The target, a hydrophobin from Mucor: MLIKTALISAFVSVASASTCLWSKRCYGIAYGAGYVCGQEYPDGGRPSGKKRACDGFALYGYECCGVTKAITNECKWSYCAGLTIGGQTTCNDYGADWKYNGVYSGADCGVFSGTAKVQCCKVQSY

The starting design, an 84-residue minibinder: MSLIEEYFEEFIKALEKDLKQFEKYQKQAFEKYLEKASKASSGEEKEEAFDEYIYQADQYVQNLLNVIELNLSQFISLVKEALQ

The site consisted mostly of target loops, one carrying L83, T84 and I85 and another carrying V111, F112 and G114. Binder helices 1 and 2 lay against both, and helix 2 also reached target Y31 in a further loop and Y104 on a strand. All structures and binding effects here are computed predictions, not experimental findings. Each mutant was compared with its parent, the best design up to that point.

## V67->L

According to the prediction, V67->L made the binder worse at holding the target. On helix 2, the valine had rested against target L83 and G114. With leucine, no reliable bound arrangement emerged, so a poor fit for its branched tip is only a guess. The valine stayed.

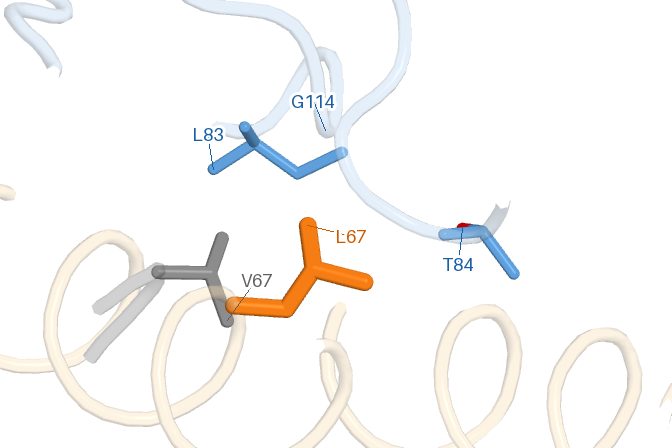
V67->L beside target L83, T84 and G114, with the old side chain gray, the new one orange and target residues blue. In every panel, a dashed line is a polar contact in that particular model; the text goes by what most predictions agree on, which may be fewer bonds.

## D58->T

With D58->T, predicted binding stayed about where it was. The helix 2 aspartate had only grazed target G32, and threonine only grazed target A30, suggesting that neither contributed much. The parent was kept.

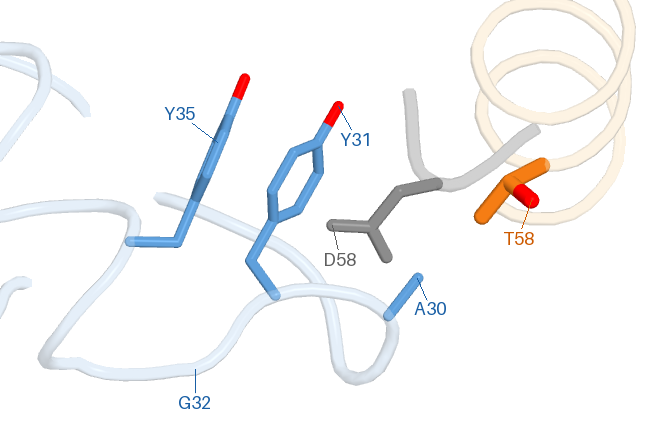
D58->T near target A30, Y31, G32 and Y35.

## N71->L

The N71->L mutant was predicted to come out ahead of its parent. Both side chains reached from helix 2 to target F112, but leucine's hydrocarbon probably suited that aromatic ring better than a polar amide did. Nearby, binder N66 gained a hydrogen bond to target Y31, and binder E69 to target Y104. This mutant became the parent.

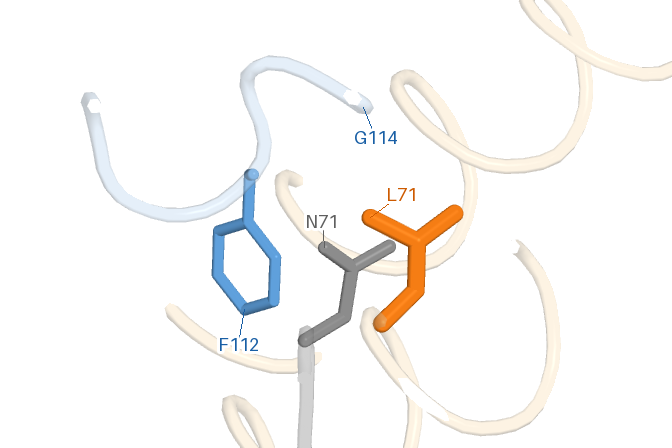
N71->L with target F112 and G114.

## Y60->F, Q74->H and L78->M

Together, Y60->F, Q74->H and L78->M, all on helix 2, weakened the binder's modelled hold. Position 60 remained marginal, H74 preserved the glutamine's contacts, including a hydrogen bond to the target's F112 backbone, and M78 touched target V111 as well as F112. Binder N66 lost its bond to target Y31, but the contacts singled out no culprit. All three mutations were dropped.

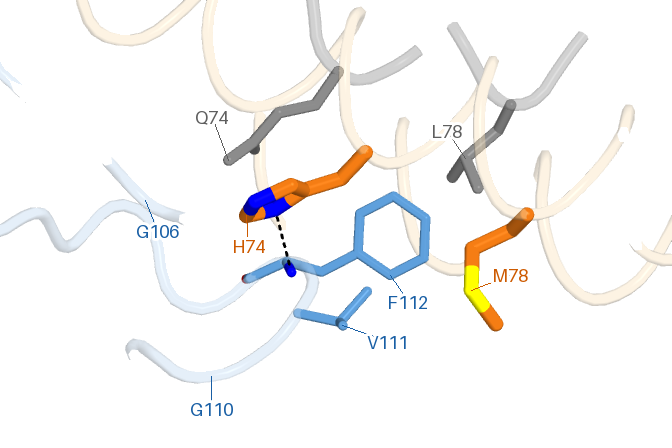
Q74->H and L78->M near target G110, V111 and F112.

## Y25->T

Computed binding went down with Y25->T. The helix 1 tyrosine had covered target T84 and I85, whereas threonine merely brushed T84. The binder shifted, bringing its Y55 onto target Y31 and losing the bond from its N66 to that residue. Threonine was probably too short to replace the ring, and the tyrosine was retained.

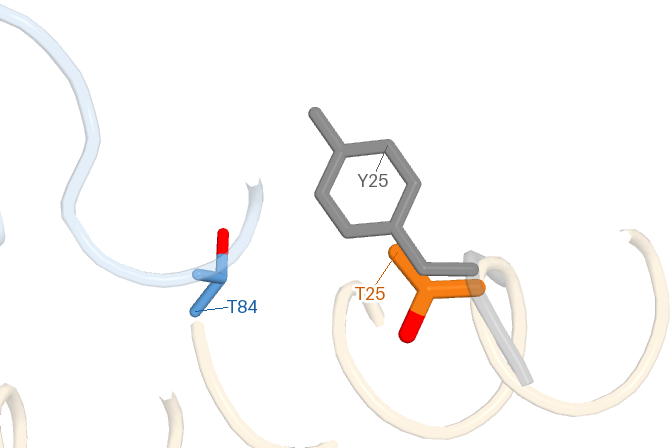
Y25->T beside target T84, with the old binder overlaid on the new pose.

## N66->Q

N66->Q was expected to bind better than the parent. On helix 2, asparagine had hydrogen-bonded to target Y31 and leaned on Y104. Glutamine did the same, while also lying against target Y31 and Y100 and bonding to Y100 and the G102 backbone. Its extra methylene apparently carried the amide to partners that had been out of reach. Q66 joined L71 in the parent.

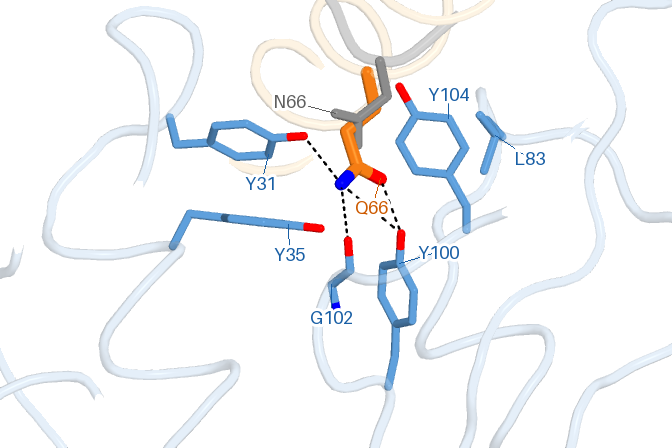
N66->Q among target Y31, Y100, G102 and Y104.

## Q21->L, L65->Y and Q66->Y

In the prediction, Q21->L, L65->Y and Q66->Y made the binder far worse at holding the target. L21 on helix 1 still met target T84, while Y65 on helix 2 traded contact with target A30 for a glancing touch on D55. Binder Y66 kept only target Y104, and the binder moved. Losing the glutamine's hydrogen bonds was a plausible cause, though the other mutations could have shared the blame. The parent stood.

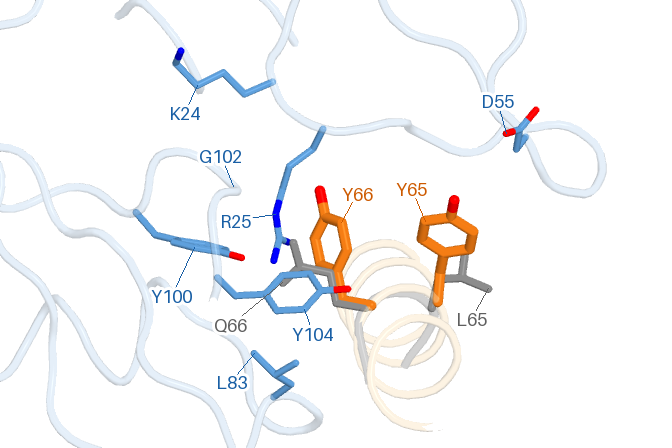
Q66->Y and L65->Y near target D55, Y100, G102 and Y104, with the old binder overlaid on the new pose.

## D18->S, Q21->S and N63->I

Predicted binding fell with D18->S, Q21->S and N63->I. The short helix 1 serines largely let go of target T84. On helix 2, I63 still touched target T84 and G86, but its hydrocarbon side chain could not reproduce asparagine's hydrogen bonds to the T84 and I85 backbone. Binder Y25 also came away from this loop. That general loosening probably explained the result, and none of the mutations was kept.

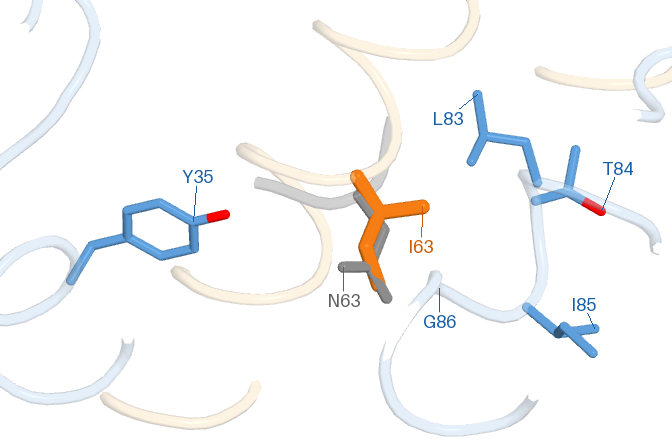
N63->I beside target L83, T84, I85 and G86.

## F75->R

The F75->R mutant was predicted to land far behind the parent and was discarded. The helix 2 phenylalanine had sat against target F112, and with arginine the binder could not be placed with any certainty. A likely reason was the cost of putting a charge into a hydrophobic cluster.

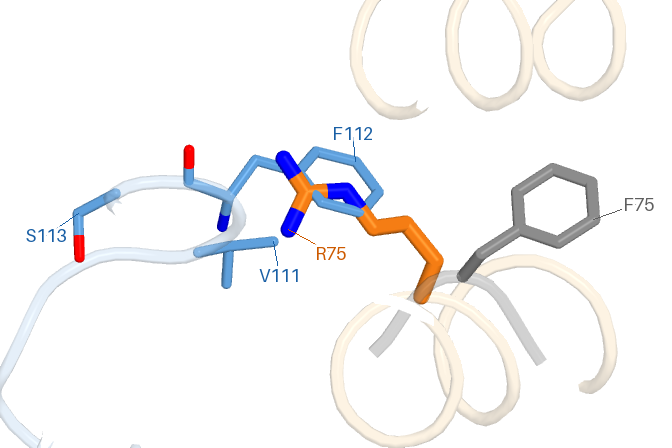
F75->R near target V111, F112 and S113, with the mutant overlaid on the earlier design's pose.

## F11->L

F11->L left the binder's modelled hold about the same. Either residue reached target F112 from helix 1, so a nonpolar side chain seemed sufficient here even without a ring. The parent kept F11.

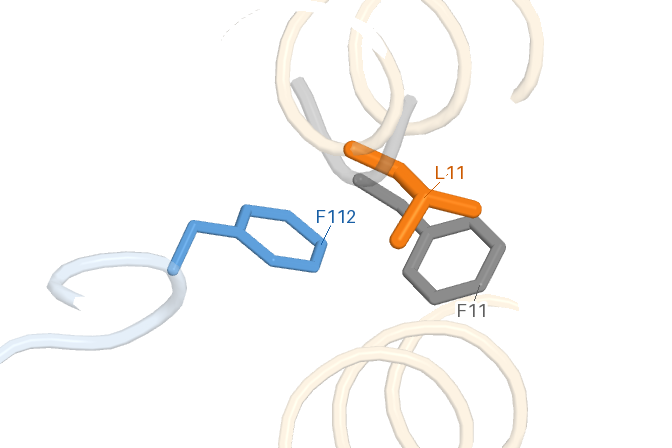
F11->L next to target F112.

## Y25->W, Y60->H and F75->A

Computed binding held roughly steady with Y25->W, Y60->H and F75->A. W25 still covered target T84 and I85, H60 gave up an already faint contact, and A75 still touched target F112. Binder Q21 slipped off target T84, and binder N63 lost its bond to the target's I85 backbone. The result suggested that arginine's trouble at position 75 went beyond removing a ring, although effects here may have offset one another. The parent was unchanged.

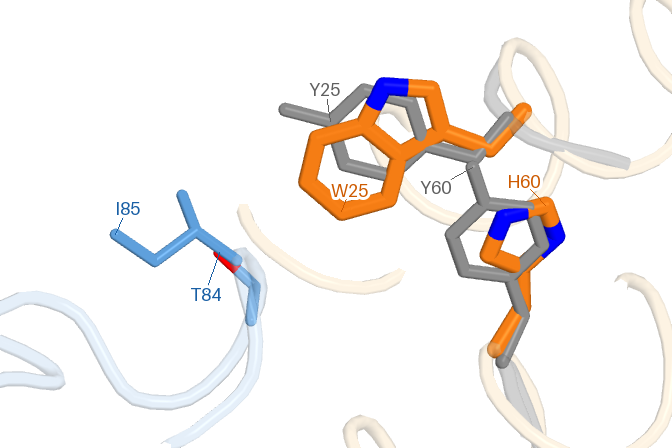
Y25->W and Y60->H beside target T84 and I85, with the old binder overlaid on the new pose.

## Y25->F, Q59->S and Q74->N

The mutant carrying Y25->F, Q59->S and Q74->N was expected to trail the parent. F25 maintained the tyrosine's contacts, and position 59 on helix 2 stayed peripheral. The shorter N74 lost target F112 and bonded to the V111 backbone instead. The binder also shifted, and its N63 lost the bond to target I85. Reduced reach at 74 may have contributed, but was not tested alone. The set was dropped.

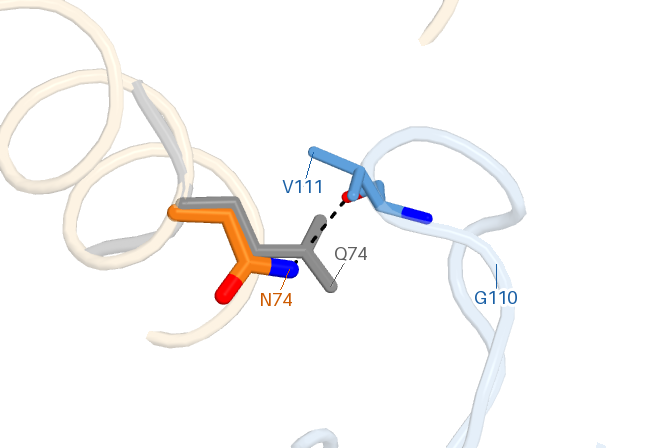
Q74->N near target G110 and V111, with the old binder overlaid on the new pose.

## Q66->E

By the prediction, Q66->E made the binder neither clearly better nor worse at holding the target. Glutamate, similar in length to glutamine, kept the hydrogen bond to target Y100 and the packing against Y100 and Y104, while losing Y31 and G102. This hinted that the retained contacts mattered more. Q66 stayed.

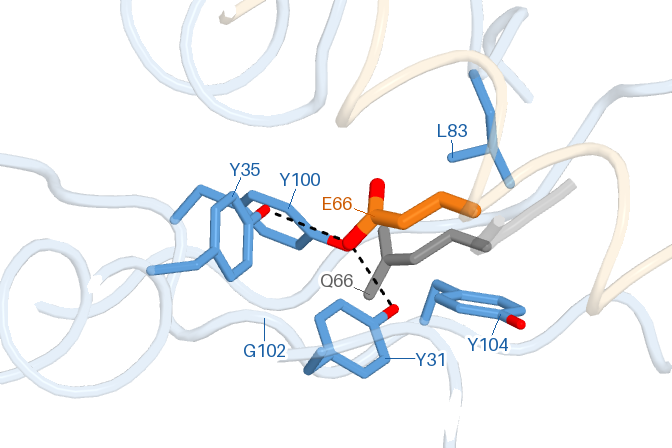
Q66->E among target Y31, Y100, G102 and Y104.

## A14->E, Y25->W and Q66->M

Predicted binding dropped steeply with A14->E, Y25->W and Q66->M. On helix 1, E14 added a hydrogen bond to the target's G114 backbone, and W25 to target T84. M66, however, held only target Y104, and the binder changed position. Losing target Y100 again coincided with a large setback, though crowding a charged glutamate against target F112 could also have hurt. The parent remained.

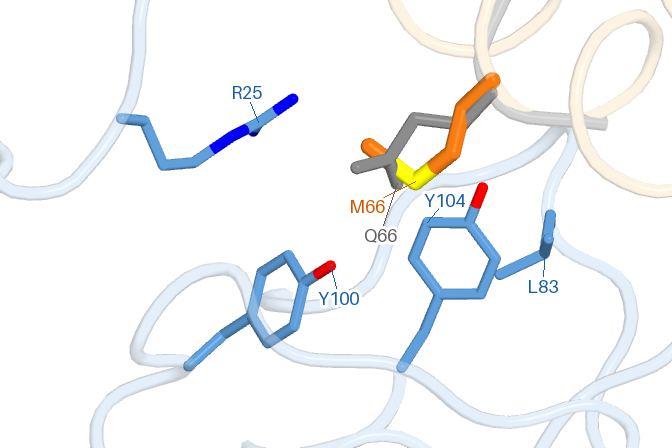
Q66->M near target L83, Y100 and Y104, with the old binder overlaid on the new pose.

## E10->A

E10->A was predicted to come out about level with the parent. Alanine on helix 1 still touched target F112, suggesting that the glutamate's charge added little. A new hydrogen bond from the binder's Q66 backbone to target Y104 brought no evident benefit, and E10 was kept.

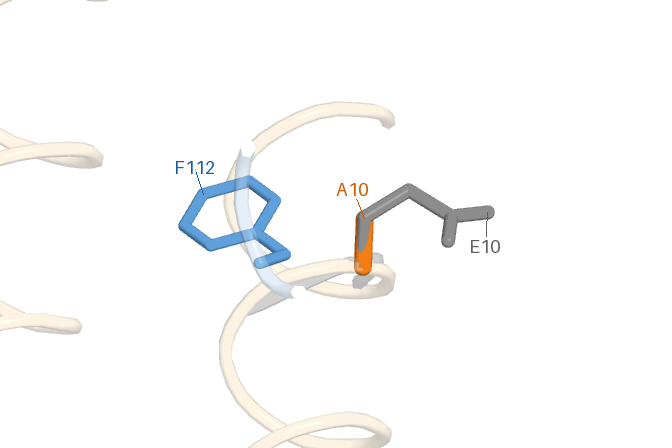
E10->A beside target F112, with the old binder overlaid on the new pose.

## D18->Q, L64->I and V67->Q

D18->Q, L64->I and V67->Q together strengthened the binder's predicted hold. Q18 on helix 1 replaced simple contact with target T84 with a hydrogen bond, while I64 on helix 2 only skimmed that residue. Q67 kept valine's packing against target L83 and G114 and added hydrogen bonds to T84 and the G114 backbone. Satisfying those polar groups, which leucine's side chain could not do, may have helped, but the gain belonged to the set. All three were kept.

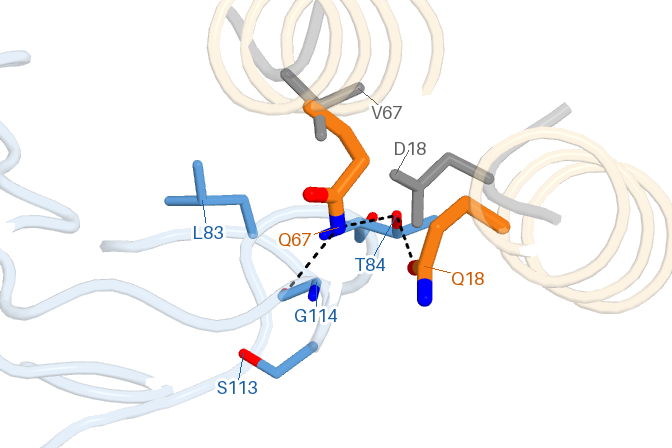
V67->Q and D18->Q with target L83, T84, S113 and G114.

## The resulting design

The best design combined D18->Q, L64->I, N66->Q, V67->Q and N71->L. It was predicted to bind far better than the start, with a confidently modelled interface.

Its sequence: MSLIEEYFEEFIKALEKQLKQFEKYQKQAFEKYLEKASKASSGEEKEEAFDEYIYQADQYVQNILQQIELLLSQFISLVKEALQ

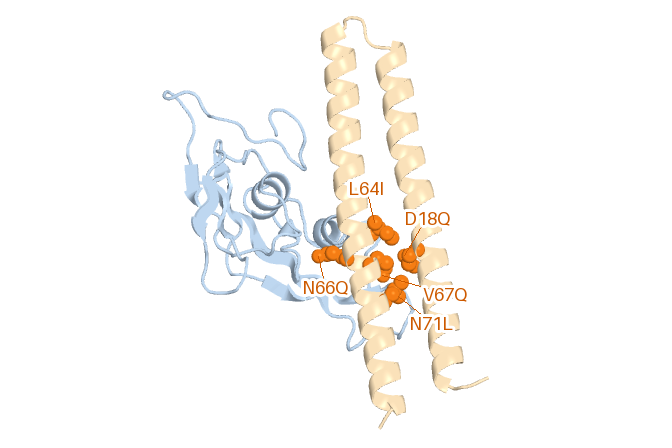
The whole final complex, with the target pale blue, the binder pale orange and side chains that differ from the start as orange spheres.

## What this target wants

The predictions favored a largely nonpolar cradle for target F112, built from binder F11, A14, L71, F75 and L78, with Q74 bonding to the backbone at its edge. Leucine beat asparagine at 71, while the rings at 11 and 75 appeared replaceable by smaller nonpolar groups.

Elsewhere they favored polar side chains with enough reach: glutamine or glutamate at binder position 66 for target Y100, and amides at binder positions 18, 63 and 67 around target T84, although the support for those amides came from combined mutations. An aromatic ring at binder position 25 kept target T84 and I85 covered.

The clearest things to avoid in the binder were arginine at 75, leucine at 67 and threonine at 25. Less directly, the predictions also argued against tyrosine or methionine at 66, isoleucine at 63, and histidine or asparagine at 74.